Editing an antibody Fv against a DUF6626 family protein

The target was a DUF6626 family protein from Rhodobacterales: MLLMESIYKKLKAESLVENAEAFSQKWCNRSRSWYAVQKCSNSDLSVQAAVACLRRSQARLIISHLQRKRLGSAIDAEIETLRDVISCLEAHLRDKHCILSVVPVEVRKPKML

The starting binder was an antibody Fv: VH: QVQLVQSGAEVKKPGSSVKVSCKASGGSFSKYPLSWVRQAPGQGLEWMGWILSNVDVKNYAQKFQGRVIITADESSNTAYMELNSLKSEDTAVYYCAKARGPLVYVGGGLHLGALDIWGQGTMVTVSS VL: DIVLTQTPLSLPVSLGDQASISCRSSQSLVDDDGENWLHWYLQKPGQSPKLLIYKASNRASGVPDRFSGSGSGTDFTLKISRVEAEDLGVYFCSQGYDITDITFGAGTKLELK

Backbone model:
């Protein structure tokens, strides 16, 4: 399964994105048909699409966390999904594109105790 | 090293607005939260809000919600704080200040690092 | 809201004295990794605040060894082993644990006599 497909399904399951066209435009900064074209050609995230998706995921994580103060634990599943998506995108950029960058949100896993 | 330079002192009438600028040099602040903090004469520090301009996210202290607008222009490496409906109680020195690192997400919490670089401050006096 | 209570509010000293300033938080500031999101600043007369200590115990660059921070959770202490004239001013603690509402202590004025 392509990484973009895995991410899209995760975001859609949390209602963070309506459809593949919105994922292409709003999350990846691409044309409305981008996801369908990439899936048809079995092509995964480019650097530009992965960076755009990472920025959007980080922005949404912060916003969801700010909403958690008002809304309580109802959005914890959304927050965890975004954390996972960010981790996947960072790994993709590092492993497939050799990109290490300082990002505005540093995501850490808790240490075991 | 990043330096933050703020616009000059302002004298305003009650009910008006002020917009203070904060220009960064020697590096960008866009990946780090940039806070606005004020200090009334002889008083302590009061946080007003922060912006994380790389992802266009803002957060305001409840006291200032609806009166403060924090923005940034990445092309000029400049942040702005606008405070509306000024009162005499808004007479203060206004600081911009940059966090030393990115926001940190750990254990379900999101945390802000210390403010390591401060602007020189902008005195705003509100008097009739 | 996380309330930070500093004691004392005024601390008269002679040069060469040891000084100790307390900051108590209404809520724990320790994260799952064991880091404390409590910071110390010094504001000298007529100047902007300067960072002294970040995350409870880490000295910022250029801060002399006579400054030390300690504590965890809710109780934090800043110590100055030998007060010098350049150390006079107002010391503030601040928390970054809750990004929705950054707060400062009321300040401790370190002054002669």
């Amino acid at each position: 399964m392509l990484l973009m497909e895995s991410i899209y399904k995760k975001l859609k399951a949390e209602s963070l994105v309506e459809n593949a066209e919105a994922f292409s435009q709003k999350w990846c900064n691409r044309s409305r048909s981008w996801y369908a074209v990439q899936k048809c050609s079995n092509s995964d995230l480019s650097v530009q699409a992965a960076v755009a998706c990472l920025r959007r995921s980080q922005a949404r994580l912060i916003i969801s966390h700010l909403q958690r103060k008002r809304l309580g634990s109802a959005i914890d599943a959304e927050i965890e999904t975004l954390r996972d998506v960010i981790s996947c995108l960072e790994a993709h950029l590092r492993d497939k594109h050799c990109i290490l960058s300082v990002v505005p949100v540093e995501v850490r896993k808790p240490k075991m105790l | 090293q990043v330096q933050l330079v703020q616009s000059g002192a302002e004298v305003k009438k009650p009910g008006s607005s002020v917009k203070v600028s904060c220009k960064a040099s020697g590096g960008s602040f866009s990946k780090y939260p940039l806070s606005w903090v004020r200090q009334a004469p002889g008083q302590g520090l009061e946080w007003m809000g922060w912006i994380l301009s790389n992802v266009d996210v803002k957060n305001y202290a409840q006291k200032f919600q609806g009166r403060v607008i924090i923005t940034a222009d990445e092309s000029s490496n400049t942040a702005y704080m606008e405070l509306n409906s000024l009162k005499s109680e808004d007479t203060a020195v206004y600081y911009c200040a940059k966090a030393r690192g990115p926001l940190v997400y750990v254990g379900g919490g999101l945390h802000l690092g210390a403010l390591d670089i401060w602007g020189q401050g902008t005195m705003v006096t509100v008097s009739s | 809201d996380i309330v930070l209570t500093q004691t004392p509010l005024s601390l008269p000293v002679s040069l060469g004295d040891q000084a100790s300033i307390s900051c108590r938080s209404s809520q724990s500031l320790v994260d799952d990794d064991g880091e404390n999101w409590l910071h110390w600043y010094l504001q000298k007369p007529g100047q902007s605040p300067k960072l002294l200590i970040y995350k409870a115990s880490n000295r910022a660059s250029g801060v002399p060894d006579r400054f030390s921070g300690s504590g965890s959770g809710t109780d934090f202490t800043l110590k100055i082993s030998r007060v010098e004239a350049e150390d006079l001013g107002v010391y503030f603690c601040s928390q970054g644990y809750d990004i929705t509402d950054i707060t400062f202590g009321a300040g401790t004025k370190l002054e002669l006599k």

Numbering runs sequentially along each chain rather than by an antibody scheme. Binder residues are marked heavy or light, and all others are the target's. Every structure and binding outcome here came from prediction, and none was measured.

The site joined a helical surface, including Leu61, Ile62, His65 and Arg83, to an extended stretch from Val102 to Arg108. The heavy CDR3 loop paired backbone to backbone with that stretch, while heavy CDR2 lay against Pro104 and the neighbouring helix. Acidic light chain residues formed salt bridges with Lys69 and Arg108. Each candidate was made from the best design so far, the incumbent, and compared with it.

The first candidate changed heavy tyrosine 105 to arginine and heavy glycine 109 to glutamate, which weakened predicted binding. The tyrosine had nestled among Leu61, Ile79, Arg83 and Val107. Arginine lost Leu61 and Ile79 and brought a positive charge close to Arg83. Its new hydrogen bond to His65 and the glutamate's salt bridge to Arg68 apparently could not compensate.

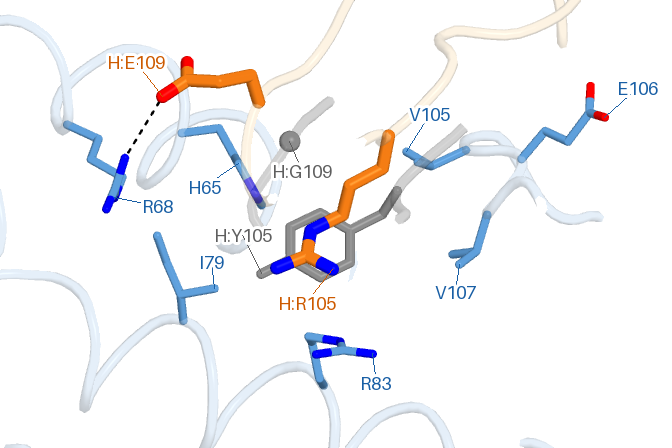
Heavy tyrosine 105 to arginine and heavy glycine 109 to glutamate, with old side chains gray, new ones orange, and target residues including His65, Arg68 and Arg83 blue. These views use one predicted model apiece and draw its polar contacts as dashes; only those that persist from model to model count as bonds in the text.

With heavy asparagine 54 to alanine and heavy valine 104 to arginine, modelled binding worsened. Alanine gave up a backbone hydrogen bond to Arg55 and most of the contact with Pro104. The arginine lay against Arg108, as valine had, but now like charges met, and the salt bridge from light Glu35 to Arg108 disappeared. Either edit could have been responsible.

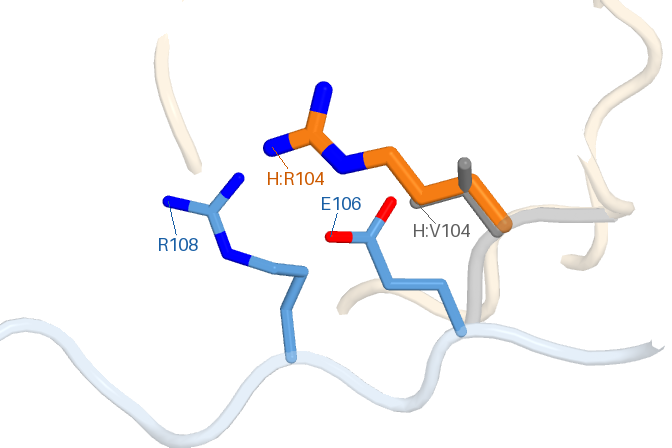
Heavy valine 104 to arginine, beside target Glu106 and Arg108.

Carrying heavy asparagine 59 to isoleucine and heavy tyrosine 105 to valine, the binder was predicted to bind worse than the incumbent. Isoleucine preserved the contact with Leu66. Valine kept the backbone pairing and Val107 but fell short of Leu61, Ile79 and Arg83, making the missing ring the likelier cause.

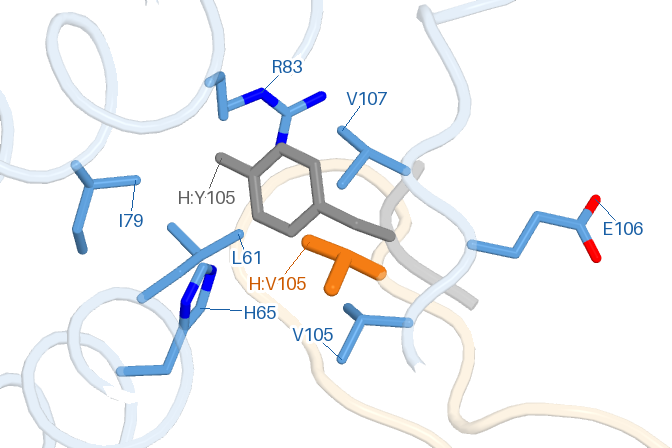
Heavy tyrosine 105 to valine, among target Leu61, Ile79, Arg83 and Val107.

For the candidate with heavy leucine 52 to phenylalanine and light isoleucine 99 to threonine, computed affinity declined sharply. Phenylalanine stayed on Pro104 and also reached Ile62, while threonine let go of Leu66. Lost hydrophobic contact may have mattered, or the larger ring may have disturbed heavy CDR2, whose contacts with Arg55 shifted.

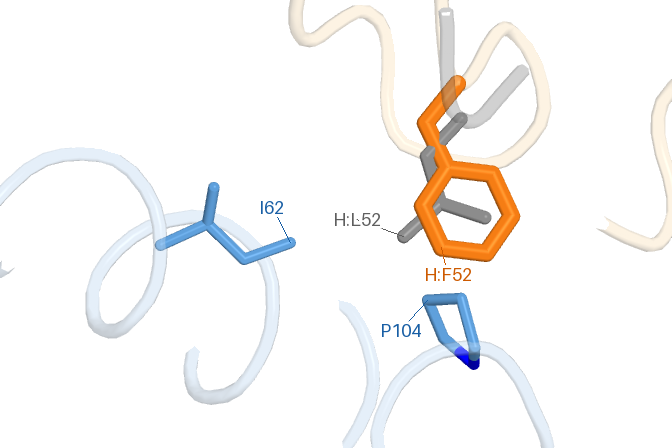
Heavy leucine 52 to phenylalanine, with target Ile62 and Pro104.

In silico, changing heavy asparagine 59 to phenylalanine and heavy valine 104 to arginine lowered the expected affinity. Phenylalanine met Leu66 just as asparagine had. Arginine again sat next to Arg108, and light Glu35 again lost its salt bridge. The repetition suggested that added positive charge was unwelcome there.

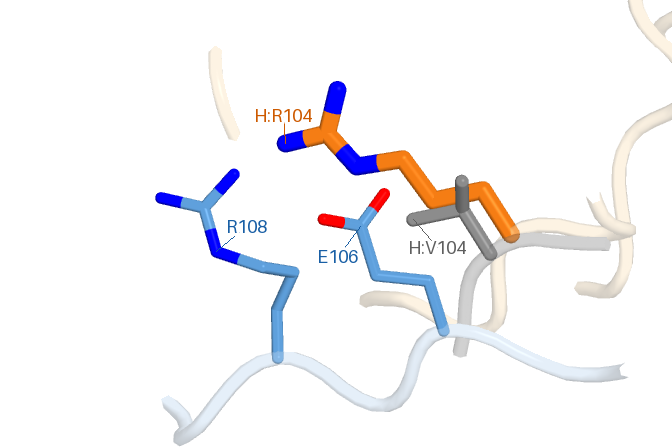
Heavy valine 104 to arginine, near target Glu106 and Arg108.

Changing heavy lysine 31 to serine and light aspartate 101 to glutamate had essentially no effect on predicted binding. Serine lost the lysine's hydrogen bond to the Val102 backbone and only grazed Val103 and Pro104, so that bond seemed dispensable. Neither acid at light 101 made a lasting target contact. The incumbent stayed.

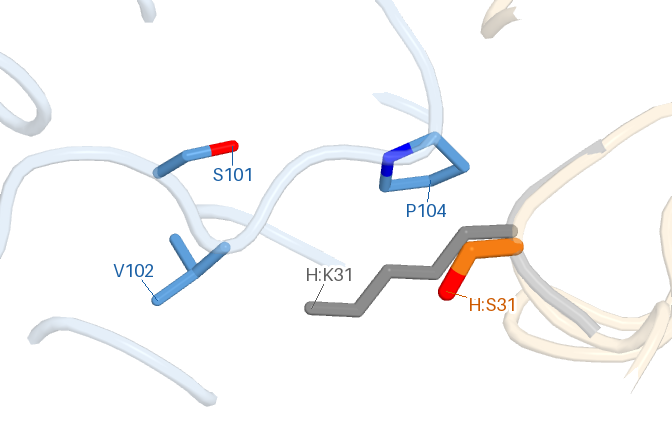
Heavy lysine 31 to serine, alongside target Ser101, Val102 and Pro104.

With heavy valine 57 to leucine and heavy leucine 110 to alanine, modelled binding worsened greatly. The original valine had touched Ala59, Ile62 and Ile63, and the original leucine Ile62 and His65. This candidate could not be placed reliably on the target, so there were no new contacts to read. Disrupted packing around Ile62 was one plausible explanation.

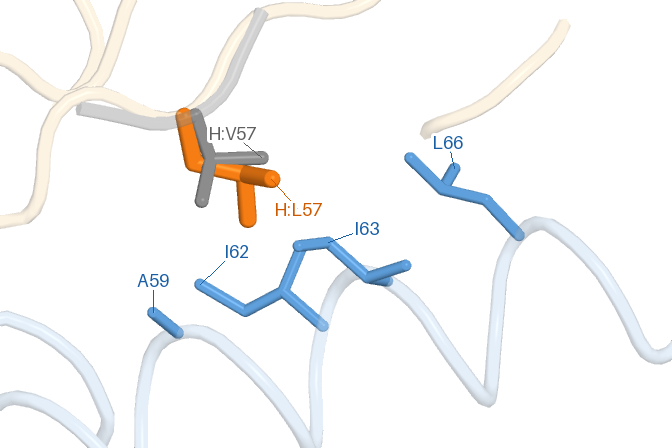
Heavy valine 57 to leucine, laid onto the earlier design's pose, with target Ala59, Ile62, Ile63 and Leu66.

Carrying heavy leucine 52 to isoleucine and heavy leucine 110 to phenylalanine, the binder was predicted to bind much like the incumbent. Isoleucine retained Pro104, and phenylalanine added Leu61 and Val105 to the existing contacts with Ile62 and His65. However, heavy Asn54 lost its hold on Arg55 and Pro104, and heavy Tyr105 slipped off Ile79. Gains and losses perhaps cancelled, and neither edit was kept.

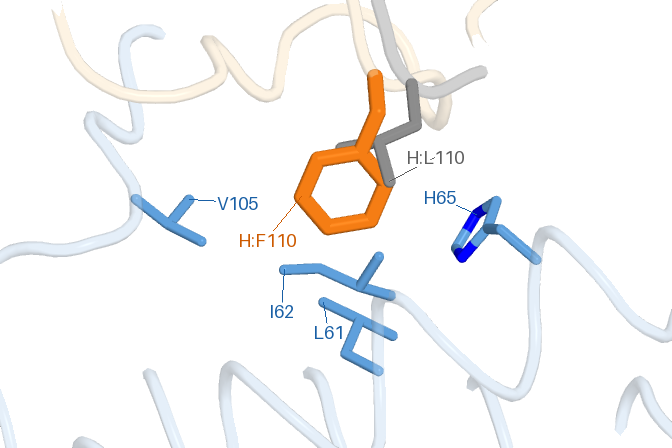
Heavy leucine 110 to phenylalanine, among target Leu61, Ile62, His65 and Val105.

For the candidate with heavy valine 55 to tyrosine and heavy proline 102 to isoleucine, computed affinity fell steeply. Tyrosine kept Arg55 and Ala59, reached Ile62 and Pro104, and hydrogen bonded to Gln58. Isoleucine extended from Pro104 to Val105 and Glu106. Yet heavy Leu52 and heavy Asn54 both lost Pro104. The added bulk may have displaced them, or removing proline may have loosened the CDR3 loop.

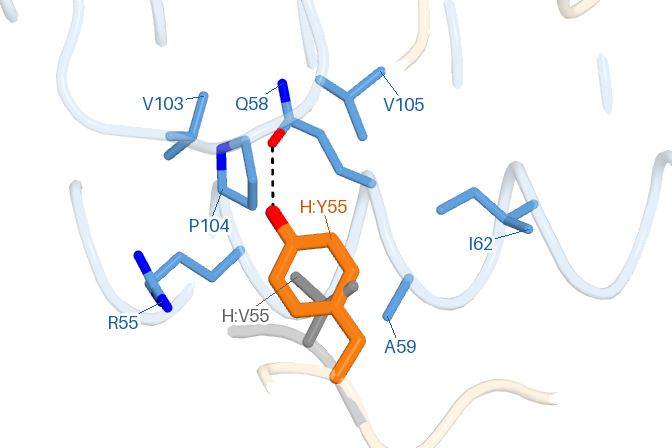
Heavy valine 55 to tyrosine, with target Arg55, Gln58, Ala59, Ile62 and Pro104.

In silico, changing heavy lysine 31 to serine and heavy leucine 103 to phenylalanine left the expected affinity about the same. Serine again dropped the bond to Val102. Phenylalanine did what leucine had done, resting on Ile62 while its backbone bonded to Pro104 and Glu106, which probably explained the tolerance. The starting design remained the incumbent.

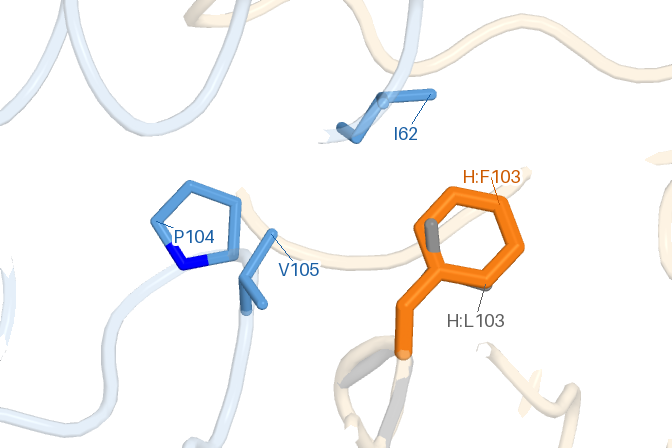
Heavy leucine 103 to phenylalanine, beside target Ile62, Pro104 and Val105.

Changing heavy valine 104 to glutamine and heavy valine 106 to tryptophan weakened predicted binding. Both valines had leaned on Arg108. Tryptophan still did, but glutamine hardly reached it, and the salt bridge from light Glu35 was lost. Compact side chains here may have helped hold Arg108 toward the light chain.

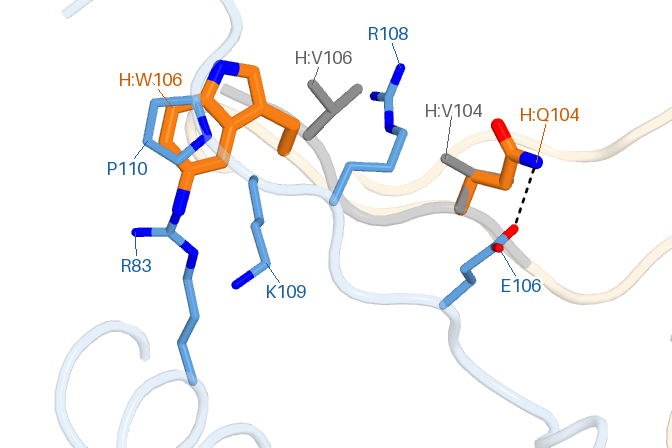
Heavy valine 104 to glutamine and heavy valine 106 to tryptophan, with target Arg83, Glu106 and Arg108.

With heavy glycine 108 to asparagine and heavy leucine 110 to phenylalanine, modelled binding improved, and this candidate became the incumbent. Asparagine only brushed His65, as glycine had, along with Arg68. Phenylalanine again spread beyond Ile62 and His65 to Leu61 and Val105, a largely hydrophobic patch suited to a ring. Because the same ring had brought no net gain alongside heavy Ile52, it could not take sole credit.

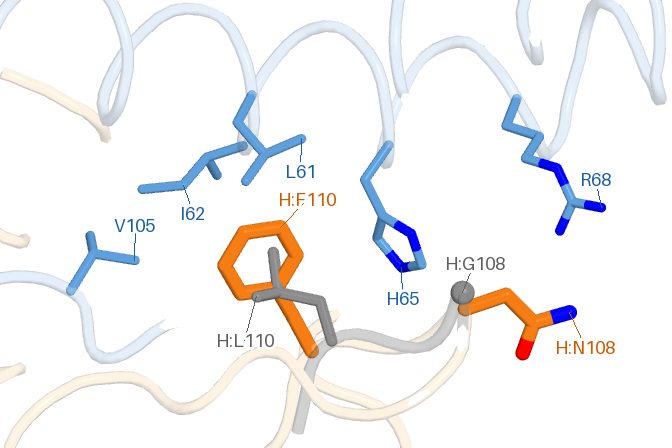
Heavy leucine 110 to phenylalanine and heavy glycine 108 to asparagine, with target Leu61, Ile62, His65, Arg68 and Val105.

Carrying heavy proline 102 to isoleucine and heavy tyrosine 105 to lysine, the binder was predicted to bind far worse than the new incumbent. Proline had rested on Val103 and Pro104, and tyrosine on Leu61, Arg83 and Val107. No trustworthy arrangement of the complex emerged, so a slacker loop and repulsion from Arg83 were only conjectures.

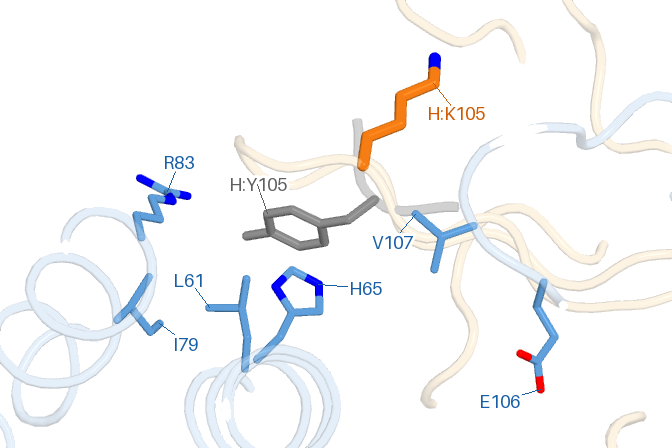
Heavy tyrosine 105 to lysine, with target Leu61, Ile79, Arg83 and Val107.

For the candidate with heavy asparagine 59 to valine and heavy tyrosine 105 to glutamine, computed affinity declined sharply. Valine scarcely reached Leu66, which asparagine had contacted. Glutamine preserved the backbone bonds and Val107 but lost Leu61 and Arg83. Backbone pairing apparently could not make up for thinner side chain packing.

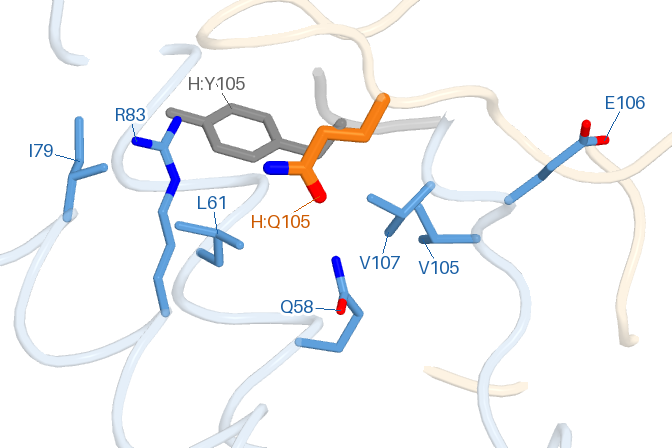
Heavy tyrosine 105 to glutamine, near target Leu61, Ile79, Arg83 and Val107.

In silico, changing heavy tyrosine 105 to tryptophan and light aspartate 98 to proline greatly lowered the expected affinity. Tryptophan kept the tyrosine's contacts and added His65 and Ile79, although heavy Gly107 lost a backbone hydrogen bond to Arg83. Proline removed a salt bridge to Lys69, which light Asp101 took over. These contacts did not readily explain so large a drop, and either edit might have strained its loop.

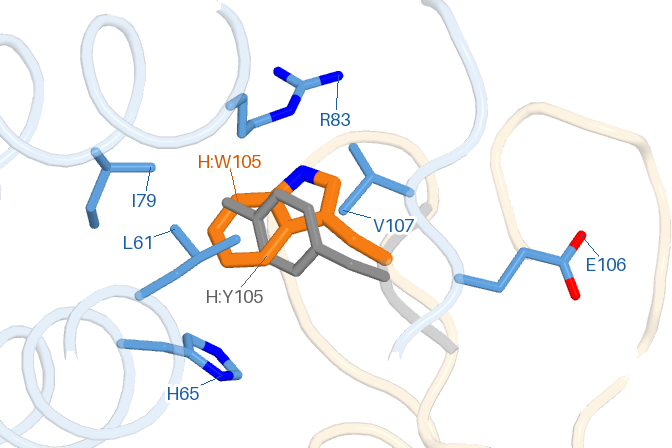
Heavy tyrosine 105 to tryptophan, among target Leu61, His65, Ile79, Arg83 and Val107.

Changing heavy asparagine 54 to leucine and heavy tyrosine 105 to phenylalanine improved predicted binding, and both edits were carried forward. Leucine traded a hydrogen bond to Arg55 for packing against it, and kept Pro104. Phenylalanine retained the tyrosine's contacts and backbone bonds and recovered Ile79, which the incumbent no longer engaged. Both edits removed polar groups, plausibly easing burial against the target, but their contributions could not be separated.

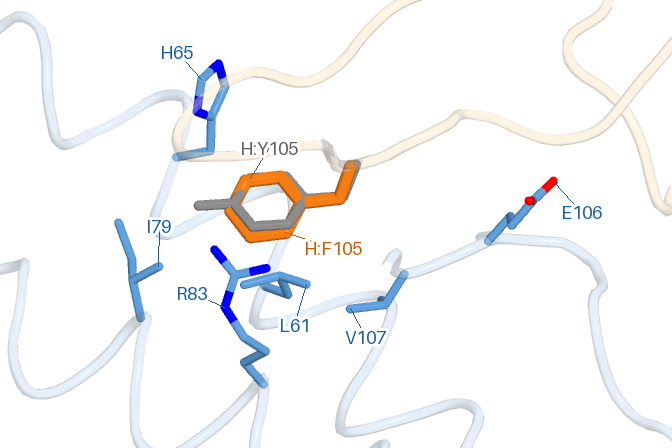
Heavy tyrosine 105 to phenylalanine, among target Leu61, Ile79, Arg83 and Val107.

With heavy phenylalanine 105 to leucine and heavy glycine 107 to valine, modelled binding worsened greatly. Leucine kept Arg83 and Val107 and picked up His65, but lost Leu61 and Ile79, suggesting that it could not fill the ring's space. Valine preserved the backbone bond to Arg83, though it may have restricted a loop shape that glycine allowed.

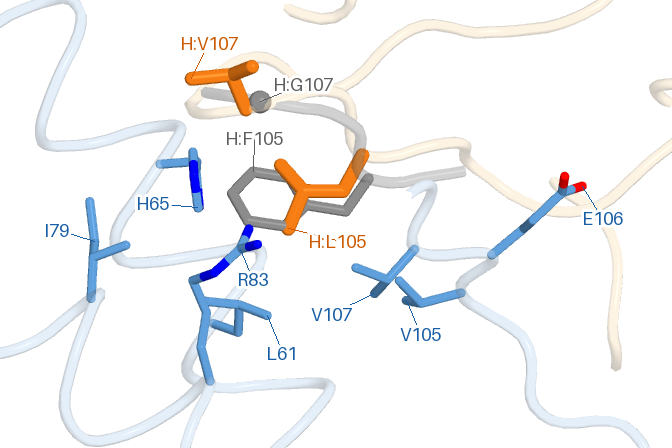
Heavy phenylalanine 105 to leucine and heavy glycine 107 to valine, with target Leu61, His65, Ile79, Arg83 and Val107.

The best design overall therefore carried four heavy chain edits: asparagine 54 to leucine, tyrosine 105 to phenylalanine, glycine 108 to asparagine and leucine 110 to phenylalanine. It was predicted to bind far better than the start, with a confidently modelled interface.

Its sequence was: VH: QVQLVQSGAEVKKPGSSVKVSCKASGGSFSKYPLSWVRQAPGQGLEWMGWILSLVDVKNYAQKFQGRVIITADESSNTAYMELNSLKSEDTAVYYCAKARGPLVFVGNGFHLGALDIWGQGTMVTVSS VL: DIVLTQTPLSLPVSLGDQASISCRSSQSLVDDDGENWLHWYLQKPGQSPKLLIYKASNRASGVPDRFSGSGSGTDFTLKISRVEAEDLGVYFCSQGYDITDITFGAGTKLELK

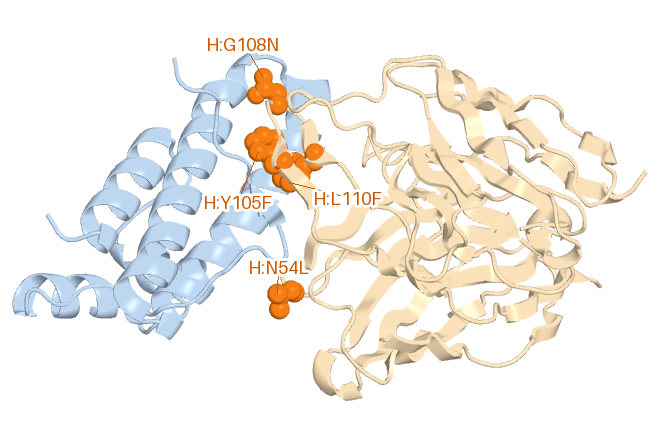
The whole final complex, with the target pale blue, the binder pale orange, and the side chains that differ from the start as orange spheres.

What did this target want from a binder? The predictions favored a heavy CDR3 whose backbone, at heavy 103 and 105, paired with Pro104, Glu106 and Arg108. Heavy 105 did best with a single aromatic ring against Leu61, Ile79, Arg83 and Val107. Candidates with charged, aliphatic, amide or larger side chains there all fared worse, though each carried a second edit. The favored design also had phenylalanine at heavy 110 over Leu61 and Ile62, accompanied by asparagine at heavy 108, and modest hydrophobic side chains at heavy 52, 54, 55 and 57 along Pro104 and the helix. Heavy 103 accepted leucine or phenylalanine, and heavy 31 lysine or serine.

Around that core, the predictions favored keeping valines at heavy 104 and 106, light Asp33 and light Glu35 facing Arg108, and light Asp98 facing Lys69. They argued against adding positive charge near Arg83 or Arg108 and, more tentatively, against aromatic bulk at heavy 52 or 55, shrinking heavy 110, replacing heavy Pro102 or giving up contact with Leu66.